A phenylalanine near the start of the target's chain, touched by both interface helices of the binder, marks one end of this site. Beyond it runs a hydrophobic strip bordered by mostly acidic side chains. The target is an HPt domain-containing protein from the Bacteroidota/Chlorobiota group, and its partner is an 83-residue minibinder.

Target: MKLPEDPFIRELLPEFVDTWIQDIGAQFNALIEAKNWDDLYRFGHTLKGSCFQFGLDNIAAQGIELMGYAKEHDLDNAFKMGDILRNSFVEIKTELENNPDFK

Starting binder: SERERRSIRIALAYLELQAQRVERARRRGEDRRSPDERKRKAARVVKRFIRRNLTSEAAIEEFMEILSDRFPDFLEAFLRLLQ

Predicted starting complex, target first:
Amino acid sequence: MKLPEDPFIRELLPEFVDTWIQDIGAQFNALIEAKNWDDLYRFGHTLKGSCFQFGLDNIAAQGIELMGYAKEHDLDNAFKMGDILRNSFVEIKTELENNPDFK
Amino acid sequence: SERERRSIRIALAYLELQAQRVERARRRGEDRRSPDERKRKAARVVKRFIRRNLTSEAAIEEFMEILSDRFPDFLEAFLRLLQ
């Protein structure tokens, strides 16, 4: 995944990525297990909006997919999104750690 | 300026994420200290970002108006971090 070039995004990006990894790890499976479709939809909506603003269009698209799965109550596909989302942010985190321009 | 308005949008996107986390923690019955700690951390991150990226008084006022309207829970923590 290509890192965003905007210096304002790059400045806040490490904290943004760490926040999402923590949130996915702490809360996503619990929402799935509880079949909490309303909160799962909101999770996807926040993912879509925040990732668009941070230039992470691929992950924003994953947020849109999750919103669709929540709306349809599609448990199997919603469940699969947990690893997909986590891996997407971990890839960015690895790129940040390997780039000396990011602190 | 357009650069400053973009900086505001980025900061607001970060705050929206943090507000969702705080609300989910509250619904789960987590300790009140945990949500307050998240608010304080988010306020620190945003303050540092805003101080580096908003230089005009008009842009700072615009951000503070939006913060007051959309994120009142974060406003107090943010004001305490200003000089």

All structures and binding changes here are computational predictions, not observations. Each step makes replacements in the binder and is compared with the running best, initially the starting design.

## Step 1

What do Arg24→Leu in helix 1 and Arg52→Phe in helix 2 do? They are predicted to be neutral and are not kept. Leu24 trades a salt bridge to target Asp23 and a hydrogen bond to target Gln27 for packing against target Gln27 and Asp39. Phe52 loses the salt bridge to target Glu11. A new hydrogen bond from binder Gln20 to target Thr46 may help compensate.

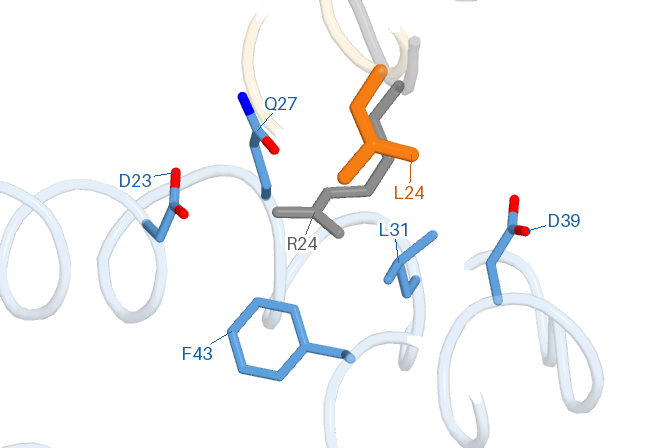
Arg24→Leu, old side chain gray and new orange, with target Asp23, Gln27, Leu31, Asp39 and Phe43 in blue. Throughout, dashed lines are the polar contacts of just the one model drawn; the discussion ignores those that don't recur across predictions.

## Step 2

How do Arg24→Phe and Arg52→Lys fare? Computed binding stays level, so the running best stands. Phe24 gives up arginine's polar bonds but lies against target Gln27, Leu31, Asp39 and Phe43, a partly hydrophobic patch. Lys52, still positive, preserves the bridge to target Glu11.

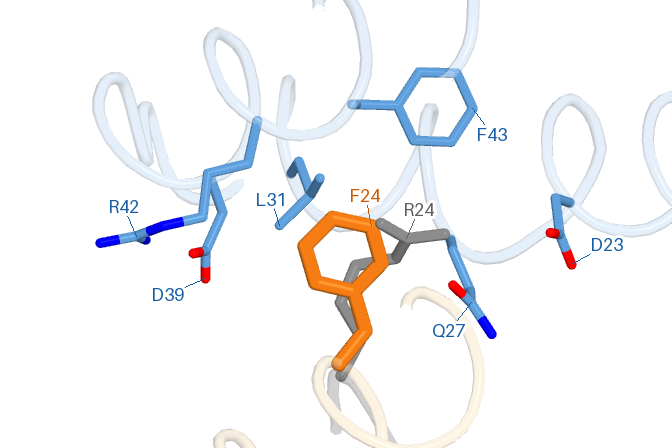
Arg24→Phe beside target Asp23, Gln27, Leu31, Asp39 and Phe43.

## Step 3

What follows from Arg27→Asp in helix 1 with Arg52→Tyr? The pair is predicted to be deleterious. The arginines formed salt bridges to target Asp39 and Glu11, respectively. The variant cannot be placed reliably, so lost charge pairing is only a plausible cause.

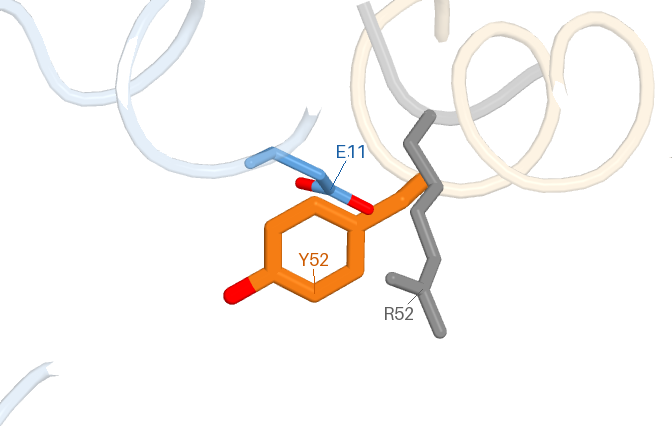
Arg52→Tyr near target Glu11.

## Step 4

Does Arg3→Trp in helix 1, with Arg24→Leu, change the prediction? The combination is predicted to be tolerated, without displacing the running best. Trp3 rests on target Phe8 as arginine did, so the larger ring finds no new partner. Leu24 again swaps polar bonds for packing, here including target Leu31.

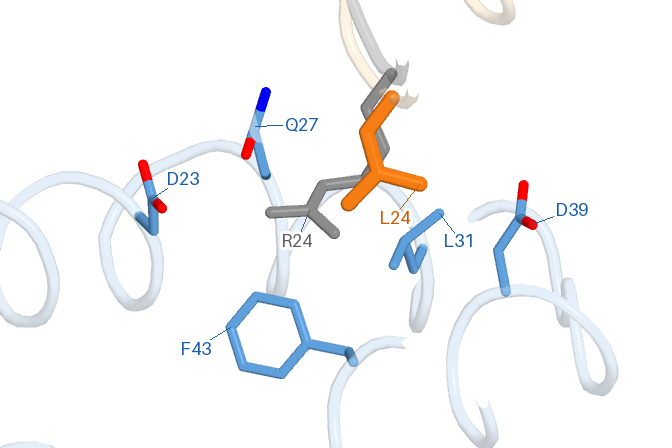
Arg24→Leu among target Asp23, Gln27, Leu31 and Asp39.

## Step 5

What about Arg3→His and Glu16→Lys, both in helix 1? Computed binding goes down. Binder Arg3 lay against target Phe8, while Glu16 only grazed target Thr46. These modest contacts do not explain the decline, and the variant's position is uncertain.

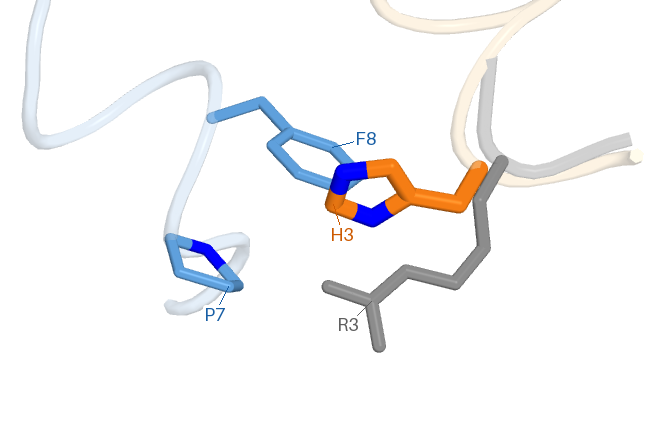
Arg3→His, laid onto the earlier design's pose, by target Pro7 and Phe8.

## Step 6

How does helix 1 take Gln20→Ser and Arg27→Gln? The modelled interface holds steady, and neither is kept. Binder Gln20 only brushed target Arg42 and Thr46, leaving serine little to lose. Gln27 gives up a salt bridge to target Asp39 but also removes a positive charge near target Arg42, effects that may cancel.

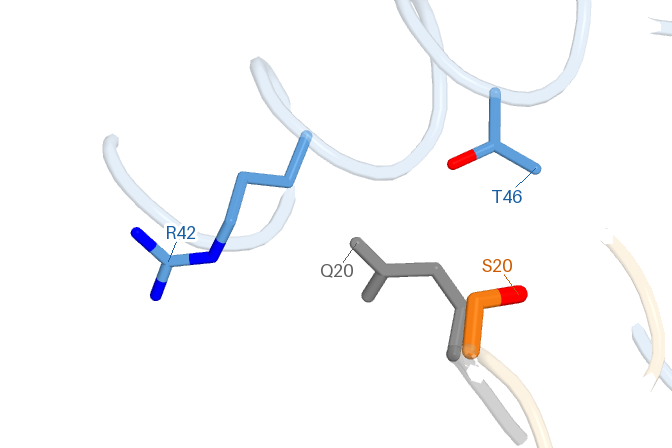
Gln20→Ser near target Arg42 and Thr46.

## Step 7

What happens with Tyr14→Asn and Gln20→His in helix 1? This design is predicted to bind worse. Tyr14 contacted target Leu12 and hydrogen-bonded to target Glu15. Small, polar asparagine probably cannot replace the ring, but no dependable structure emerges and His20 may contribute.

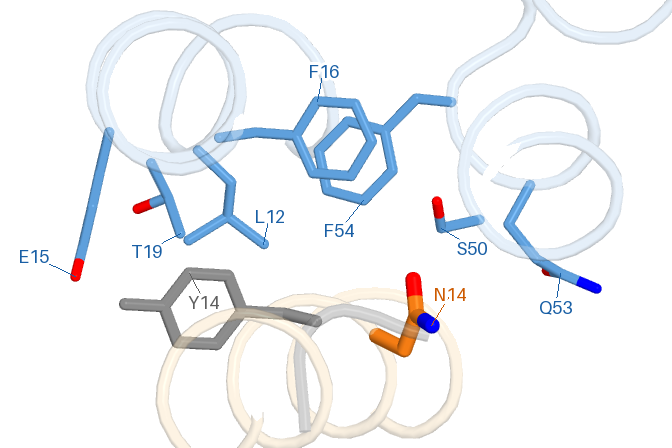
Tyr14→Asn amid target Leu12, Glu15, Phe16 and Phe54.

## Step 8

Do Ile10→Leu and Arg27→Lys in helix 1 matter? Their predicted effect is neutral, and the starting design remains the running best. Leu10 retains hydrophobic contact with target Phe8, Ile9 and Phe54 and adds target Gln53. Lys27, like arginine, pairs with target Asp39 while sitting near target Arg42.

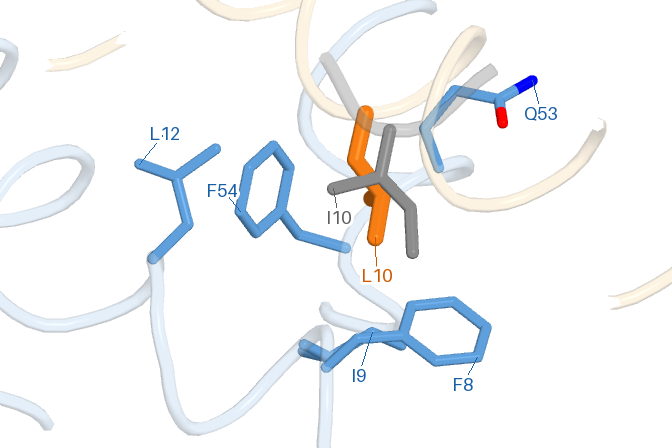
Ile10→Leu with target Phe8, Ile9, Gln53 and Phe54.

## Step 9

What comes of Glu23→Arg in helix 1 and Val45→Ile in helix 2? They are predicted to be beneficial, and both are carried forward. Binder position 23 has no lasting target contact before or after, and Ile45 meets target Glu15 as valine did. The contacts leave the gain unexplained, though added positive charge might suit this acidic site.

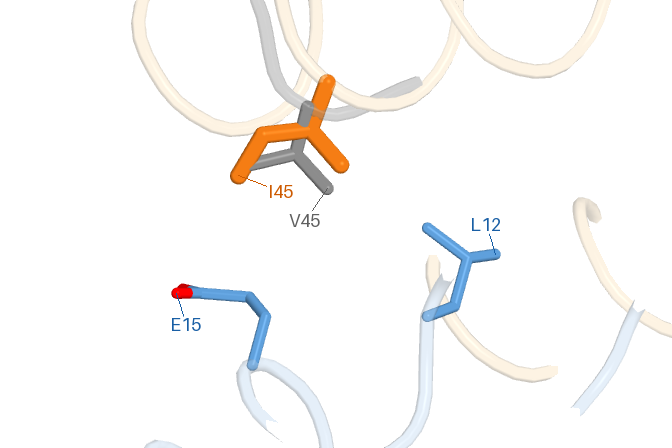
Val45→Ile beside target Leu12 and Glu15.

## Step 10

Where do Arg24→Phe and Ile45→His lead? The modelled interface deteriorates. In the running best, Arg24 bridges to target Asp23 and touches target Leu31 and Phe43, while Ile45 leans on target Glu15. The new contacts cannot be trusted. Since Phe24 was tolerated in step 2, the more polar His45 is the likelier cause.

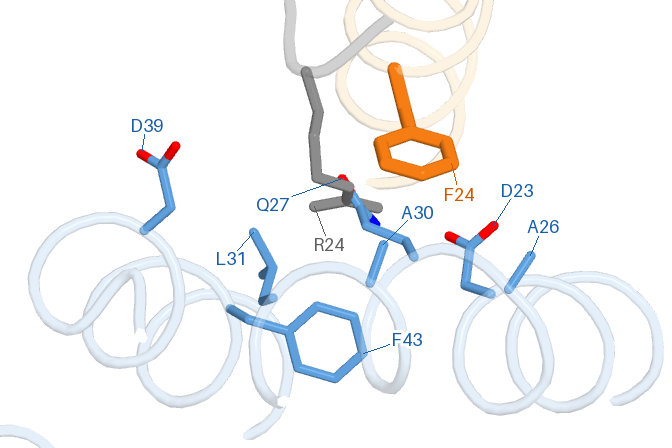
Arg24→Phe near target Asp23, Gln27, Leu31 and Phe43.

## Step 11

What is the effect of Arg3→Gly with Ile10→Asp? It is predicted to be severely damaging. Both original residues touched target Phe8, and Ile10 also reached target Ile9 and Phe54. No clear binding arrangement results, but burying aspartate's charge in that hydrophobic patch should be costly, and glycine may loosen the helix.

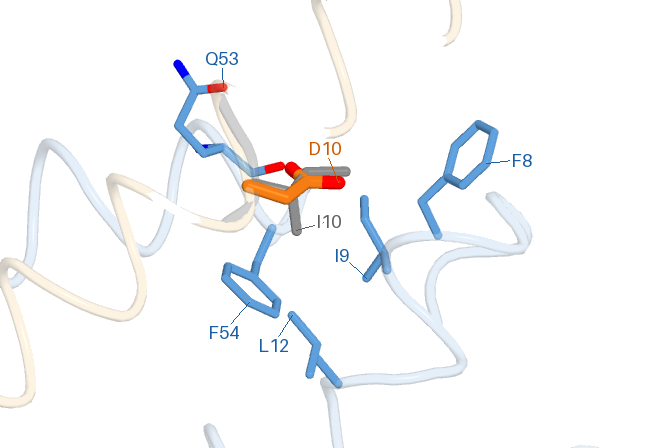
Ile10→Asp, laid onto the earlier design's pose, with target Phe8, Ile9, Leu12 and Phe54.

## Step 12

How do Tyr14→Asn and Glu16→Asp perform together? Computed binding goes down sharply. Tyr14 packed against and hydrogen-bonded to target Glu15, whereas Glu16 hardly reached target Thr46. The variant's placement is unresolved. Losing the ring may hurt, as may adding two residues that favor helices less.

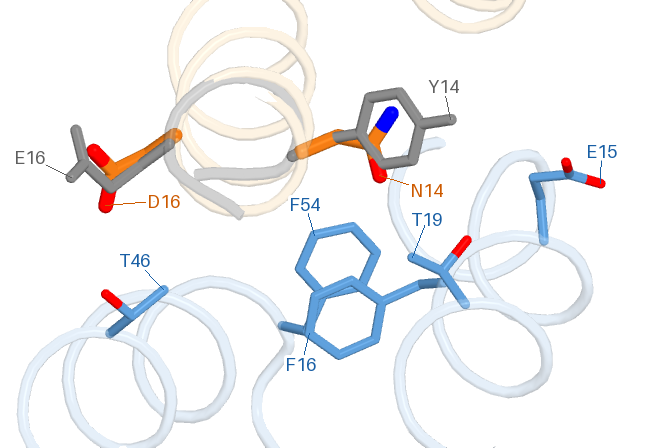
Tyr14→Asn and Glu16→Asp with target Glu15, Phe16, Thr19, Thr46 and Phe54.

## Step 13

What do Tyr14→Phe and Ile45→Val bring? The variant is predicted to bind worse. Phe14 touches target Glu15 and Phe16 but lacks the hydroxyl for the hydrogen bond. The smaller Val45 still meets target Glu15, and binder Ala13 loses target Ser50. Either replacement could be responsible.

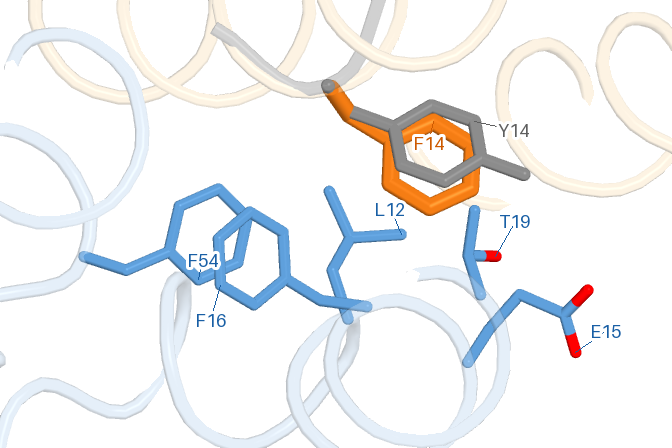
Tyr14→Phe beside target Leu12, Glu15 and Phe16.

## Step 14

How does the design respond to Gln20→Glu and, in helix 2, Phe49→Tyr? The modelled interface improves greatly, and both join the running best. Where Gln20 rested on target Thr46, Glu20 forms a salt bridge with target Arg42. Tyr49 keeps the ring's contacts with target Phe8, Glu11 and Leu12 and adds a hydrogen bond to that phenylalanine's backbone. Either new bond may drive the gain, which comes despite binder Gln18 losing its hydrogen bond to target Thr19.

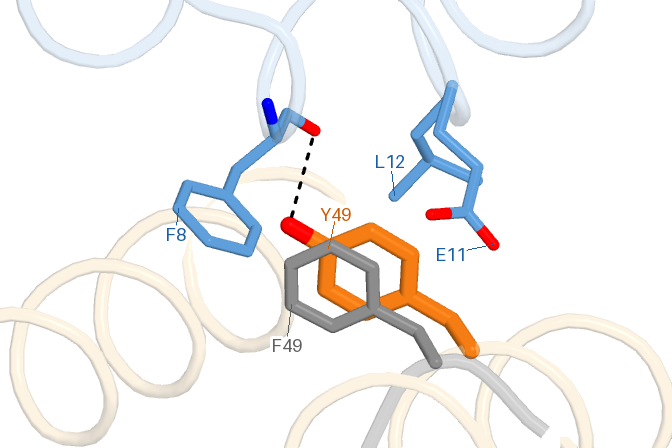
Phe49→Tyr with target Phe8, Glu11 and Leu12.

## Step 15

What results from Arg3→Pro and Arg28→Gln, at opposite ends of helix 1? Computed binding goes up, and both are kept. Pro3 maintains contact with target Phe8, and Gln28 retains the hydrogen bond to target Gln27 without arginine's packing. The contacts offer no clear reason for the gain, although proline often fits a helix's first turn.

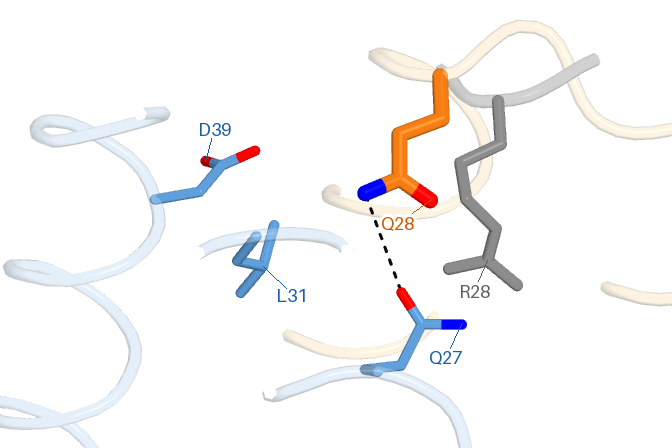
Arg28→Gln near target Gln27, Leu31 and Asp39.

## Step 16

What do Tyr14→Phe and Ile45→Val do in this running best? Here they are predicted to be neutral and are not adopted. Phe14 loses the hydrogen bond but matches tyrosine's packing against target Leu12, Glu15, Phe16 and Phe54, and Val45 still touches target Glu15. Broader ring contact than in step 13 may make the hydroxyl dispensable.

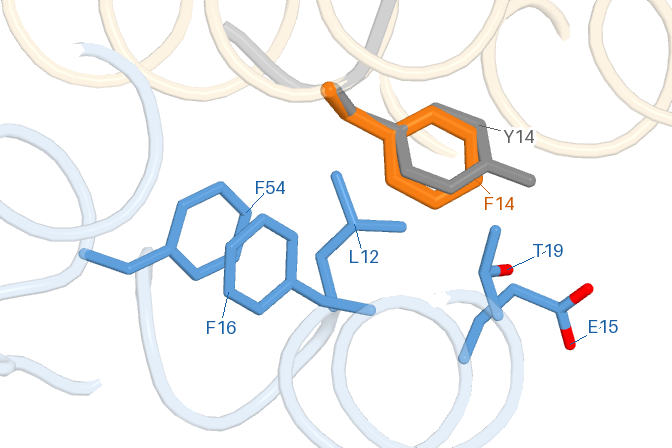
Tyr14→Phe among target Leu12, Glu15, Phe16 and Phe54.

## Step 17

What if Tyr14→Phe accompanies Ile10→Ala? The result is predicted to be deleterious. Ala10 reaches target Phe54 but no longer target Phe8 or Ile9, and Phe14 loses both target Phe54 and the hydrogen bond. Given step 16, reduced hydrophobic bulk at position 10 is the probable cause.

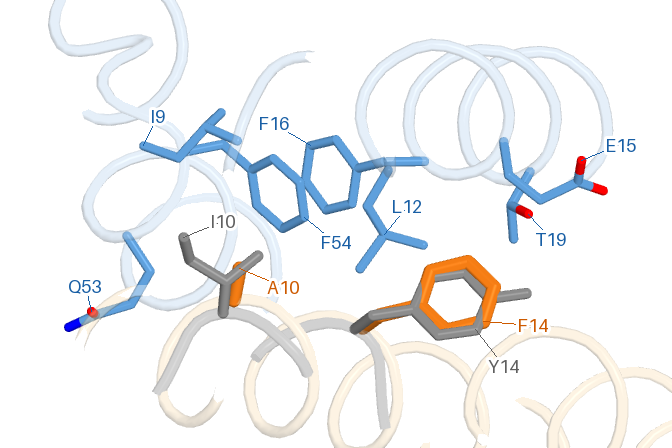
Tyr14→Phe and Ile10→Ala with target Ile9, Leu12, Glu15, Phe16 and Phe54.

## Step 18

And Tyr14→Phe with Arg6→Leu in helix 1? Computed binding hardly moves, and the running best stays. Leu6 exchanges a salt bridge to Asp6, in a target loop, for contact with target Phe8, while binder Ile10 shifts from that ring to target Leu12. Phe14 preserves tyrosine's packing. The new hydrophobic contact may offset the lost polar bonds.

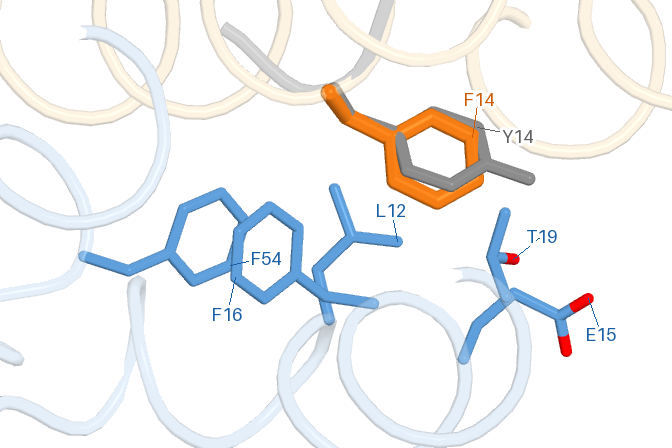
Tyr14→Phe near target Leu12, Glu15, Phe16, Thr19 and Phe54.

## Step 19

How do Ile10→Leu and Gln28→Leu turn out? They are predicted to be damaging. Leu10 keeps target Phe8 and Ile9 but loses target Phe54. Leu28 trades the hydrogen bond to target Gln27 for packing against target Leu31. Binder Tyr14 also loses target Leu12 and its hydrogen bond to target Glu15. Leu10 was tolerated in step 8, so it cannot simply take the blame.

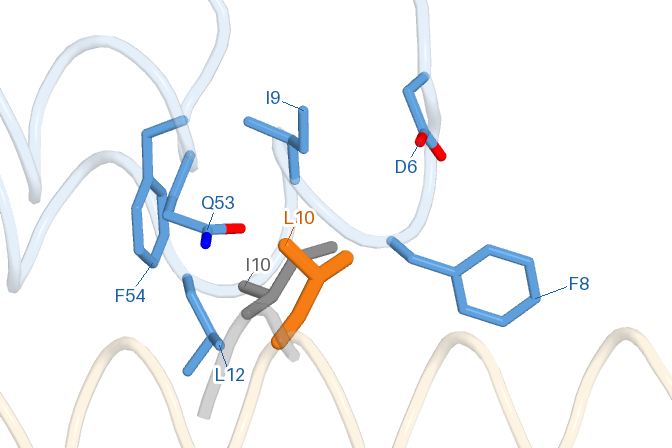
Ile10→Leu beside target Phe8, Ile9, Leu12 and Phe54.

## What the predictions favor

The overall best comes from step 15 and is predicted to bind far better than the start. It carries Arg3→Pro, Gln20→Glu, Glu23→Arg, Arg28→Gln, Val45→Ile and Phe49→Tyr.

Final binder: SEPERRSIRIALAYLELQAERVRRARRQGEDRRSPDERKRKAARIVKRYIRRNLTSEAAIEEFMEILSDRFPDFLEAFLRLLQ

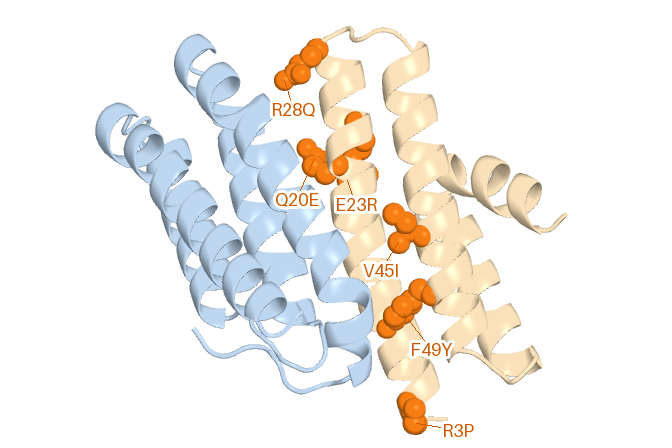
The final complex, with the target pale blue, the binder pale orange and side chains that differ from the start as orange spheres.

The predictions favor a bulky hydrophobic face on binder helix 1: Ile10 against target Phe8, Ile9 and Phe54, an aromatic ring at position 14, and Leu17, never varied, against target Phe16 and Trp20. On helix 2, they favor Ile45 by target Glu15 and Tyr49 bonding to the backbone of target Phe8, though each arrived with another replacement.

Around this core, binder arginines 6, 21, 24, 27 and 52 pair with target acids, although several of these bridges appear expendable and position 24 also accepts hydrophobic residues. Binder Glu20 may suit target Arg42, but the final model shows packing there instead of a salt bridge, with the like charge of target Asp39 nearby.

Judging from paired replacements, the predictions argue against a charged or tiny residue at binder position 10, asparagine at 14, histidine at 45, and making 27 acidic while removing the positive charge at 52.